Interviewer: The target is an acylphosphatase from unclassified Bdellovibrionales, possibly a single domain of it: MQCFKFVVSGRVQGVCFRASTVRFVTKTHLNIRGYVKNVSNGDVEVLAQGDSESLDVLHGWLKKGPPLAKVLSVKVVKIDSFCNYDDFKITY

The starting nanobody, numbered sequentially, is: QVQLVESGGGLVQAGGSLRLSCAASGFTSNIGYMAWYRQAPGKEREWVAAIFIGSGFIKYADSVKGRFTISRDNAKNTVYLQMNSLKPEDTAVYYCYVFHDDSYWGQGTQVTVSA

In silico complex, binder last:
């Protein structure tokens, strides 16, 4: 189990990005825990704890996003500190 | 119009094999996730196997690992479930599932495994 932070930039707020990310993780049974939130600079932040394969799948989905999004970049930051989440949900 | 059409179900003796197919049509863009679920009489519908189309990542429920194999034909938006070493407890209606912005279900195909 690893923990990564994905910072998604582009036209990514106001396009159902957060809700769509939760639906993707939940409906596909990805073993991902953490959160998705809007950041004040216009980015979307995803903190994800999971196995390597699930994190790779999530990363690939985040590069595309929901239909109305235009993702320009996804920065990936490994989190070395303790990461212990029970679910995956929107935070504020 | 979105359709998911399962085929390949039937009656088989324990230890036998069946191959299920699910053909997806009517989707306007590439499907990213296809899966098989099953529902035995009196039980909740349970996830069985899935493939993430873009990455090729495949997952199985523990109860079917080593016995079932999911595969796909991208040209036809079709997935298959090869079921080997079948047991009576595999008896269920098997459903094709697609996640594509929303959830889509097939009509189901009956698999019956006799002792």
């Amino acid at each position: 189990m690893q923990c990564f932070k994905f910072v998604v930039s582009g036209r990514v707020q106001g396009v159902c990005f957060r809700a769509s990310t939760v639906r993707f993780v939940t409906k596909t049974h990805l073993n991902i825990r953490g959160y998705v939130k809007n950041v004040s600079n216009g980015d979307v932040e995803v903190l994800a704890q999971g196995d390597s394969e699930s994190l790779d799948v999530l990363h690939g989905w985040l590069k595309k996003g929901p239909p109305l999004a235009k993702v320009l970049s996804v920065k990936v930051v490994k989190i070395d500190s303790f990461c212990n989440y029970d679910d995956f949900k929107i935070t504020y | 119009q979105v359709q998911l059409v399962e085929s390949g179900g039937g009656l088989v003796q324990a230890g036998g094999s069946l191959r299920l197919s699910c053909a997806a049509s009517g989707f306007t863009s590439n499907i990213g996730y296809m899966a098989w679920y099953r529902q035995a009489p009196g039980k909740e519908r349970e996830w069985v196997a899935a493939i993430f189309i873009g990455s090729g990542f495949i997952k199985y429920a523990d109860s079917v690992k080593g016995r079932f194999t999911i595969s796909r034909d991208n040209a036809k938006n079709t997935v298959y479930l090869q079921m080997n070493s079948l047991k009576p407890e595999d008896t269920a209606v098997y459903y094709c599932y697609v996640f594509h912005d929303d959830s889509y279900w097939g009509q189901g195909t009956q698999v019956t495994v006799s002792a």

Designer: Every structure and change in binding here is computed rather than measured.

Interviewer: The first design puts Y33L/S55L/F57V into the nanobody. Y33, in CDR1, packs against target T28 and hydrogen-bonds to its backbone. In CDR2, S55 grazes target V57, while F57 rests on target E53 and V57. What happens?

Designer: Predicted binding is sharply reduced, and no reliable pose emerges. Losing two aromatic rings may be the problem, but the mutations can't be judged separately.

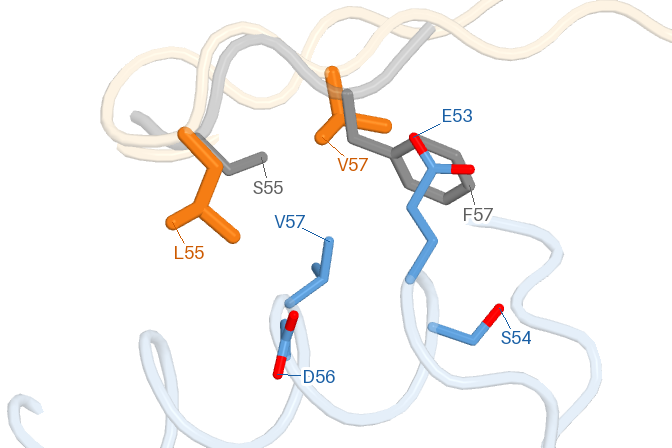
F57V and S55L near target E53, S54, D56 and V57, with old side chains gray, new ones orange and target residues blue. Throughout, dashed lines are the polar contacts of just the one model drawn; the text counts only contacts that most of the models share.

Interviewer: Back to the start for Y33G/F52W/D101N. Besides Y33, this changes CDR2's F52, nestled against target F24, T28, L30 and V57, and CDR3's D101, which touches target P67.

Designer: It is a far poorer predicted binder, with no dependable placement. Glycine removes the Y33 side chain and tryptophan may crowd the F52 site; either could be responsible.

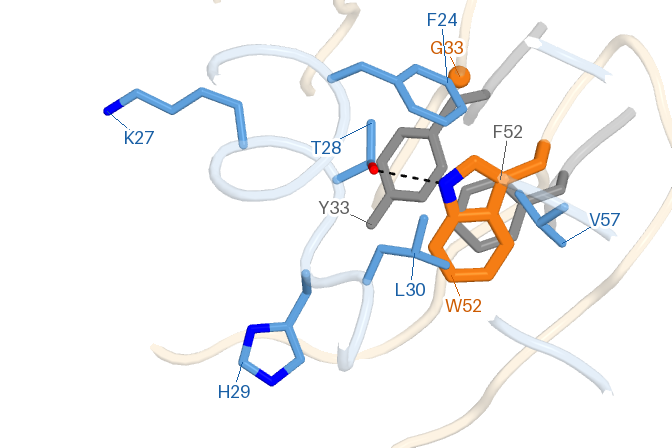
F52W and Y33G beside target F24, T28, L30 and V57.

Interviewer: What about F99L? That CDR3 ring lies along target R23, F24, K27 and T28, all on one helix.

Designer: It is predicted to diminish binding. Leucine keeps only F24 and K27, though the nanobody's D101 gains a backbone hydrogen bond to target R23. A broad ring probably covers this helix better.

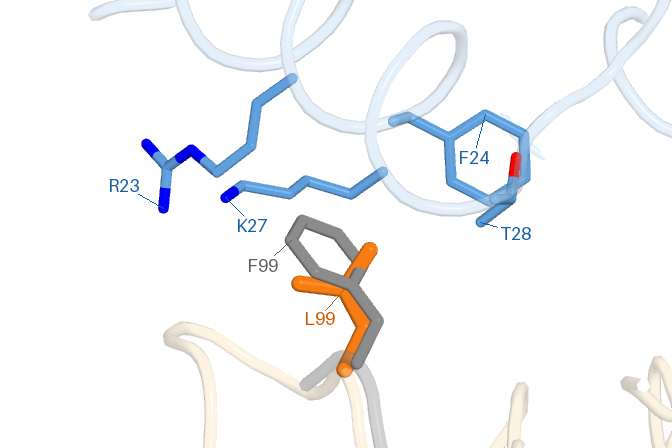
F99L against target R23, F24, K27 and T28.

Interviewer: Next is F57Y/D101M/S103Y. F57 touches target E53 and V57, D101 touches target P67, and CDR3's S103 just brushes target K27.

Designer: Predicted binding is greatly reduced. The pose is too uncertain to show which mutation is at fault.

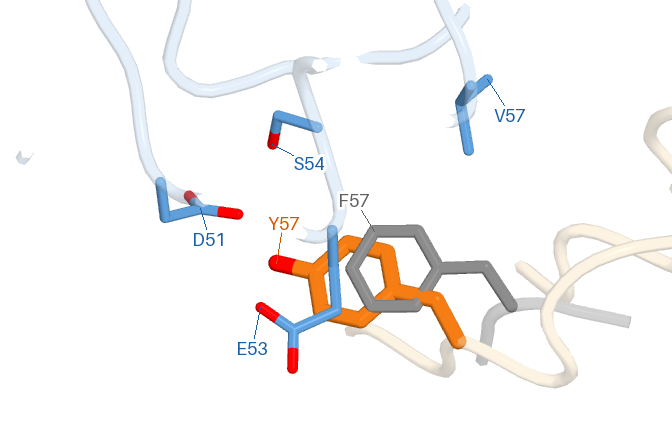
F57Y near target D51, E53, S54 and V57.

Interviewer: And F57G alone, taking the ring off target E53 and V57?

Designer: That is predicted to diminish binding severely, leaving no trustworthy pose. The ring's packing probably matters, and glycine may also loosen CDR2.

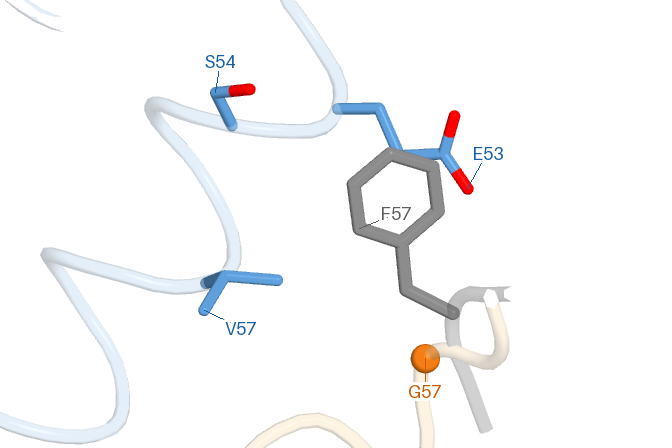
F57G beside target E53, S54 and V57.

Interviewer: Y33S swaps the tyrosine on target T28 for a small residue that still has a hydroxyl.

Designer: The result is a poorer predicted binder, without a settled pose. Serine is presumably too short to put its hydroxyl where tyrosine does.

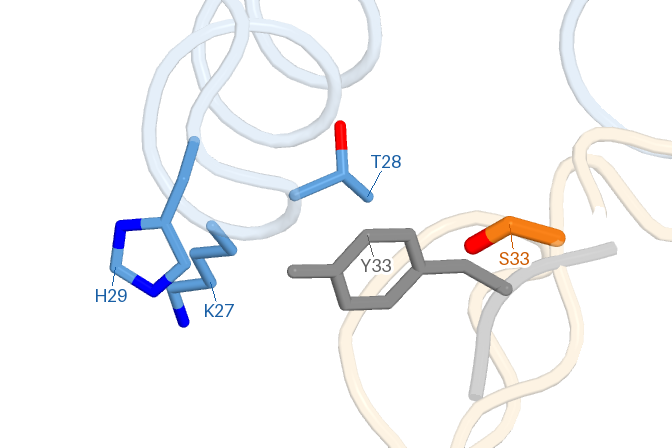
Y33S near target K27, T28 and H29.

Interviewer: How does F99S fare, replacing the ring that spans target R23, F24, K27 and T28?

Designer: Predicted binding is heavily reduced, and the nanobody can't be placed reliably. Serine does worse than leucine, suggesting that this position needs nonpolar surface.

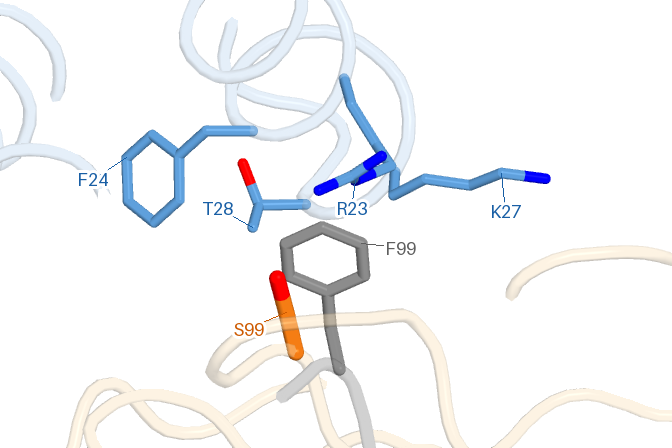
F99S facing target R23, F24, K27 and T28.

Interviewer: Y33F keeps the ring on target T28 and drops the hydroxyl.

Designer: It is a much poorer predicted binder, again with no credible pose. That points to the hydrogen bond to the target backbone, though the contacts don't explain why phenylalanine fares worse than serine.

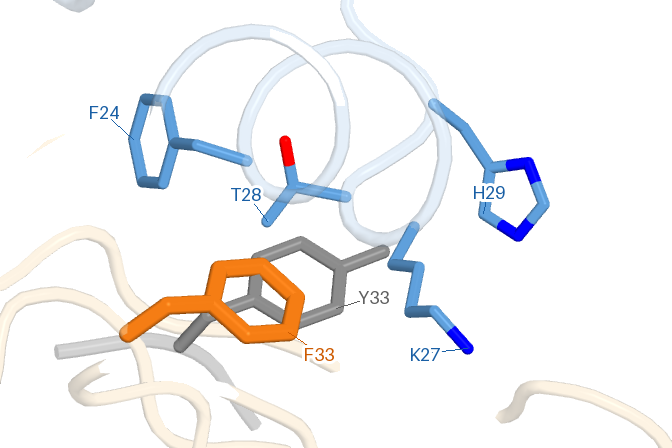
Y33F beside target F24, K27, T28 and H29.

Interviewer: F52Y/F57N/F99R changes three phenylalanines that together cover target R23, F24, K27, T28, L30, E53 and V57.

Designer: The combination is predicted to diminish binding greatly, and no clear pose remains. All three replacements are more polar, which may suit this patch badly.

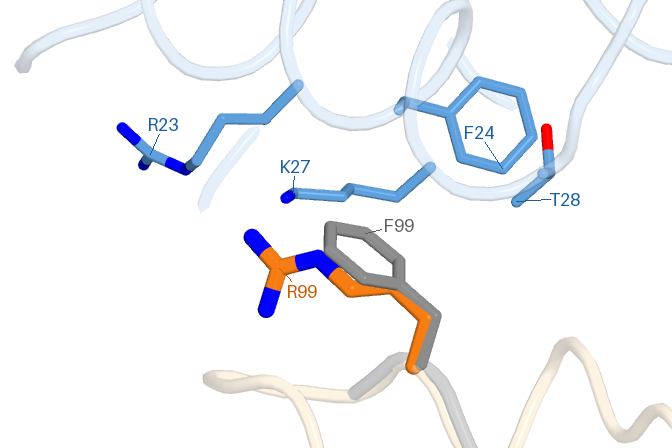
F99R, laid onto the earlier design's pose, near target R23, F24, K27 and T28.

Interviewer: What does F99Y do to the ring lying on target R23, F24, K27 and T28?

Designer: It is predicted to boost binding, so this becomes the running best. Tyrosine keeps the same four neighbors. Its hydroxyl may suit the polar surroundings of R23 and K27, but no new hydrogen bond appears to explain the gain.

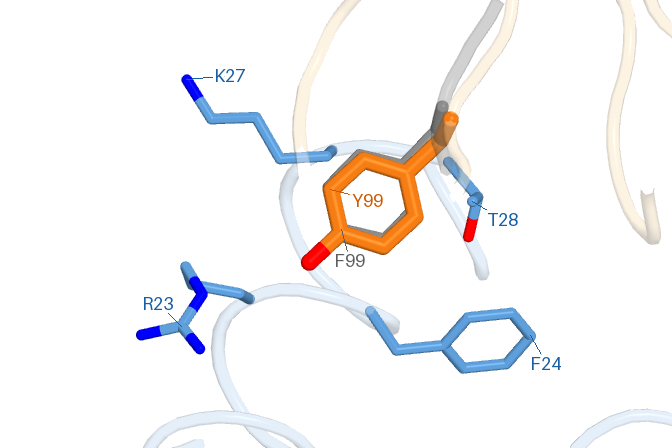
F99Y against target R23, F24, K27 and T28.

Interviewer: With Y99 carried forward, F52Y makes the same swap at the ring touching target F24, T28, L30 and V57.

Designer: Here predicted binding is sharply reduced. Tyrosine gains a hydrogen bond to the T28 backbone but loses F24. I infer that this largely hydrophobic site has little room for a hydroxyl.

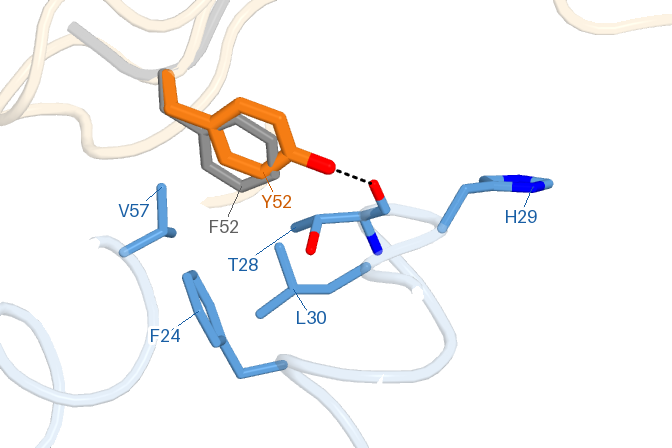
F52Y among target F24, T28, H29, L30 and V57.

Interviewer: Y33E, also on the running best, puts a charge in place of the tyrosine bonded to target T28.

Designer: That makes a far poorer predicted binder. Glutamate touches target T28 and H29, hydrogen-bonding to both the side chain and backbone of H29. The nanobody's A50 and F52 also reach H29, and its Y97 bonds to the target's K27 backbone. These gains probably can't repay losing the T28 bond and partly burying a charge.

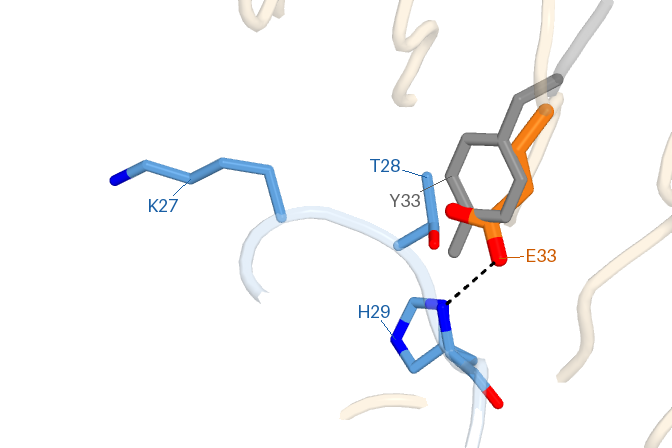
Y33E near target K27, T28 and H29.

Interviewer: Now F57R/Y97F/Y99W. F57 sits on target E53 and V57, CDR3's Y97 skims target K27, and Y99 covers the helix around target F24.

Designer: Predicted binding is reduced, and the pose shifts. Arginine forms a salt bridge with target D51 and a hydrogen bond with target S54, while the new F97 grazes target T28. Tryptophan packs on target F24, V57, G60 and W61, and the nanobody's F52 loses target T28. The new polar contacts seem not to make up for the disturbed packing.

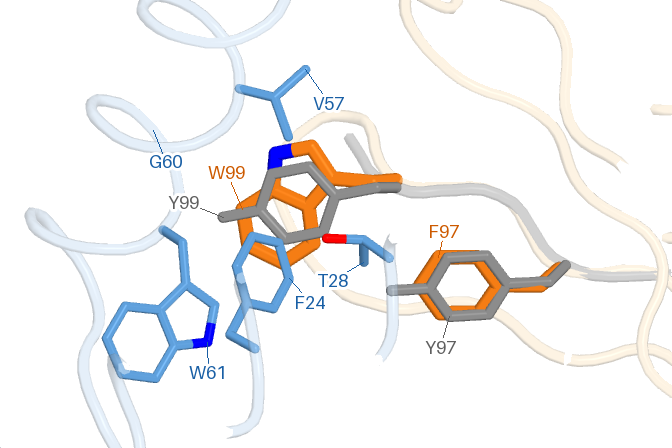
Y99W and Y97F near target F24, T28, V57, G60 and W61, with the old binder laid onto the new pose.

Interviewer: And Y33A, cutting the tyrosine on target T28 down to a methyl group?

Designer: It is predicted to diminish binding. Alanine still touches T28 but lacks the hydrogen bond. The nanobody's Y37, A50 and Y97 gain contacts with target K27 or T28, while Y99 loses both. The interface appears to rearrange around the gap without fully compensating.

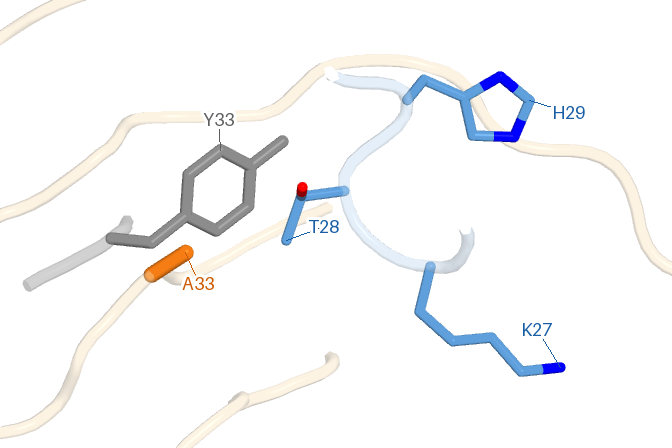
Y33A beside target K27, T28 and H29.

Interviewer: F57T/Y99R/S103W replaces the ring on target E53 and V57, the ring on target R23, F24, K27 and T28, and the serine near K27.

Designer: This is a much poorer predicted binder, with no convincing pose. Two packing rings are gone, and arginine may be repelled by target R23 and K27.

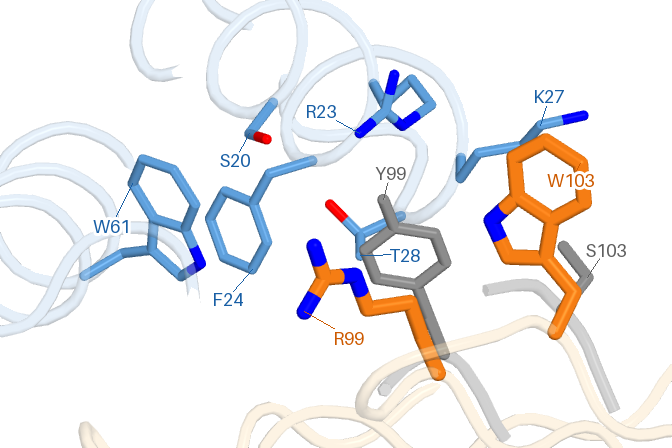
Y99R and S103W, laid onto the earlier design's pose, near target R23, F24, K27 and W61.

Interviewer: What about G32D/S55T/D101N? CDR1's G32 has no steady contact, S55 hardly reaches target V57, and D101 touches target P67.

Designer: Predicted binding is greatly improved, making this the running best. The new D32 packs on target F24 and forms a salt bridge with target K64. T55 packs on target V57, plausibly through its extra methyl, and N101 keeps target P67. Adding contacts while sparing the aromatic residues probably helps, but no single mutation can take the credit.

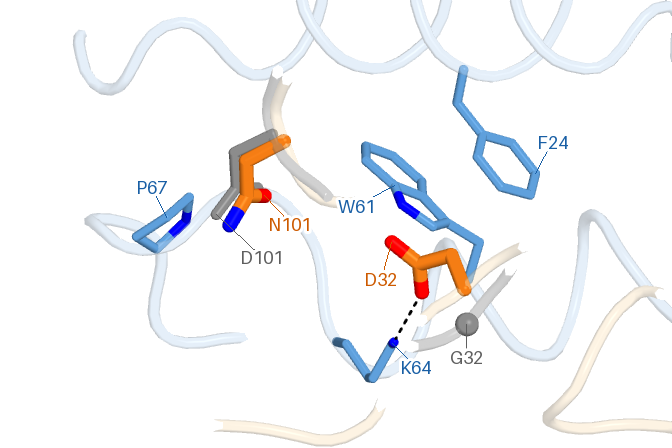
D101N and G32D near target F24, W61, K64 and P67.

Interviewer: On that design comes T55V/Y99D/N101F. T55 touches target V57, Y99 spans target R23, F24, K27 and T28, and N101 meets target P67.

Designer: These are predicted to diminish binding sharply. Valine keeps target V57, and phenylalanine spreads over target W61, G65, P66 and P67. Aspartate keeps target T28 and forms a salt bridge with target R23, which also gains hydrogen bonds from the nanobody's D102 backbone and S103. But position 99 loses target F24 and K27, the likeliest cost given the earlier leucine and serine results.

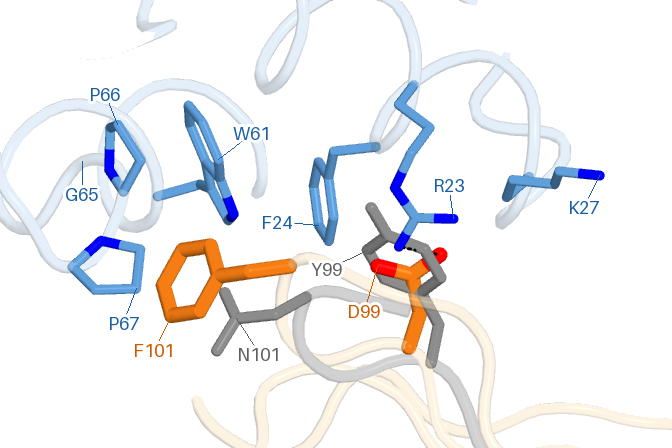
Y99D and N101F near target R23, F24, K27, W61 and P67.

Interviewer: Which design is best overall?

Designer: G32D/S55T/F99Y/D101N, a far better predicted binder than the start, with a confidently modelled interface. Its sequence is: QVQLVESGGGLVQAGGSLRLSCAASGFTSNIDYMAWYRQAPGKEREWVAAIFIGTGFIKYADSVKGRFTISRDNAKNTVYLQMNSLKPEDTAVYYCYVYHNDSYWGQGTQVTVSA

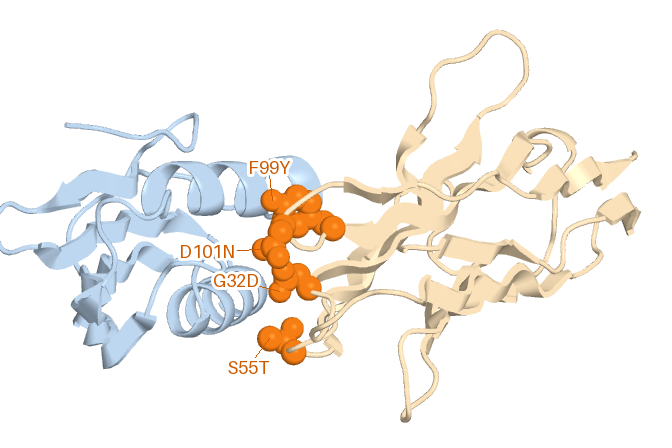
The final complex, target pale blue and nanobody pale orange, with side chains that differ from the start as orange spheres.

Interviewer: So what does this target want from a binder?

Designer: The predictions favor aromatic packing on its two helices. That means tyrosine at nanobody position 33 to bond with the target's T28 backbone, phenylalanine at 52 and 57 around target V57, and tyrosine, ahead of phenylalanine, at 99 across target F24. Framework Y37 and W47 and CDR2's K59 hold target H29, though none is varied here.

Around that core, they favor D32, T55 and N101 as a set, reaching target K64, V57 and P67. They disfavor shrinking the core rings, adding a hydroxyl at 52 or removing the one at 33, and trading aromatic packing for charge, even when new hydrogen bonds or salt bridges form.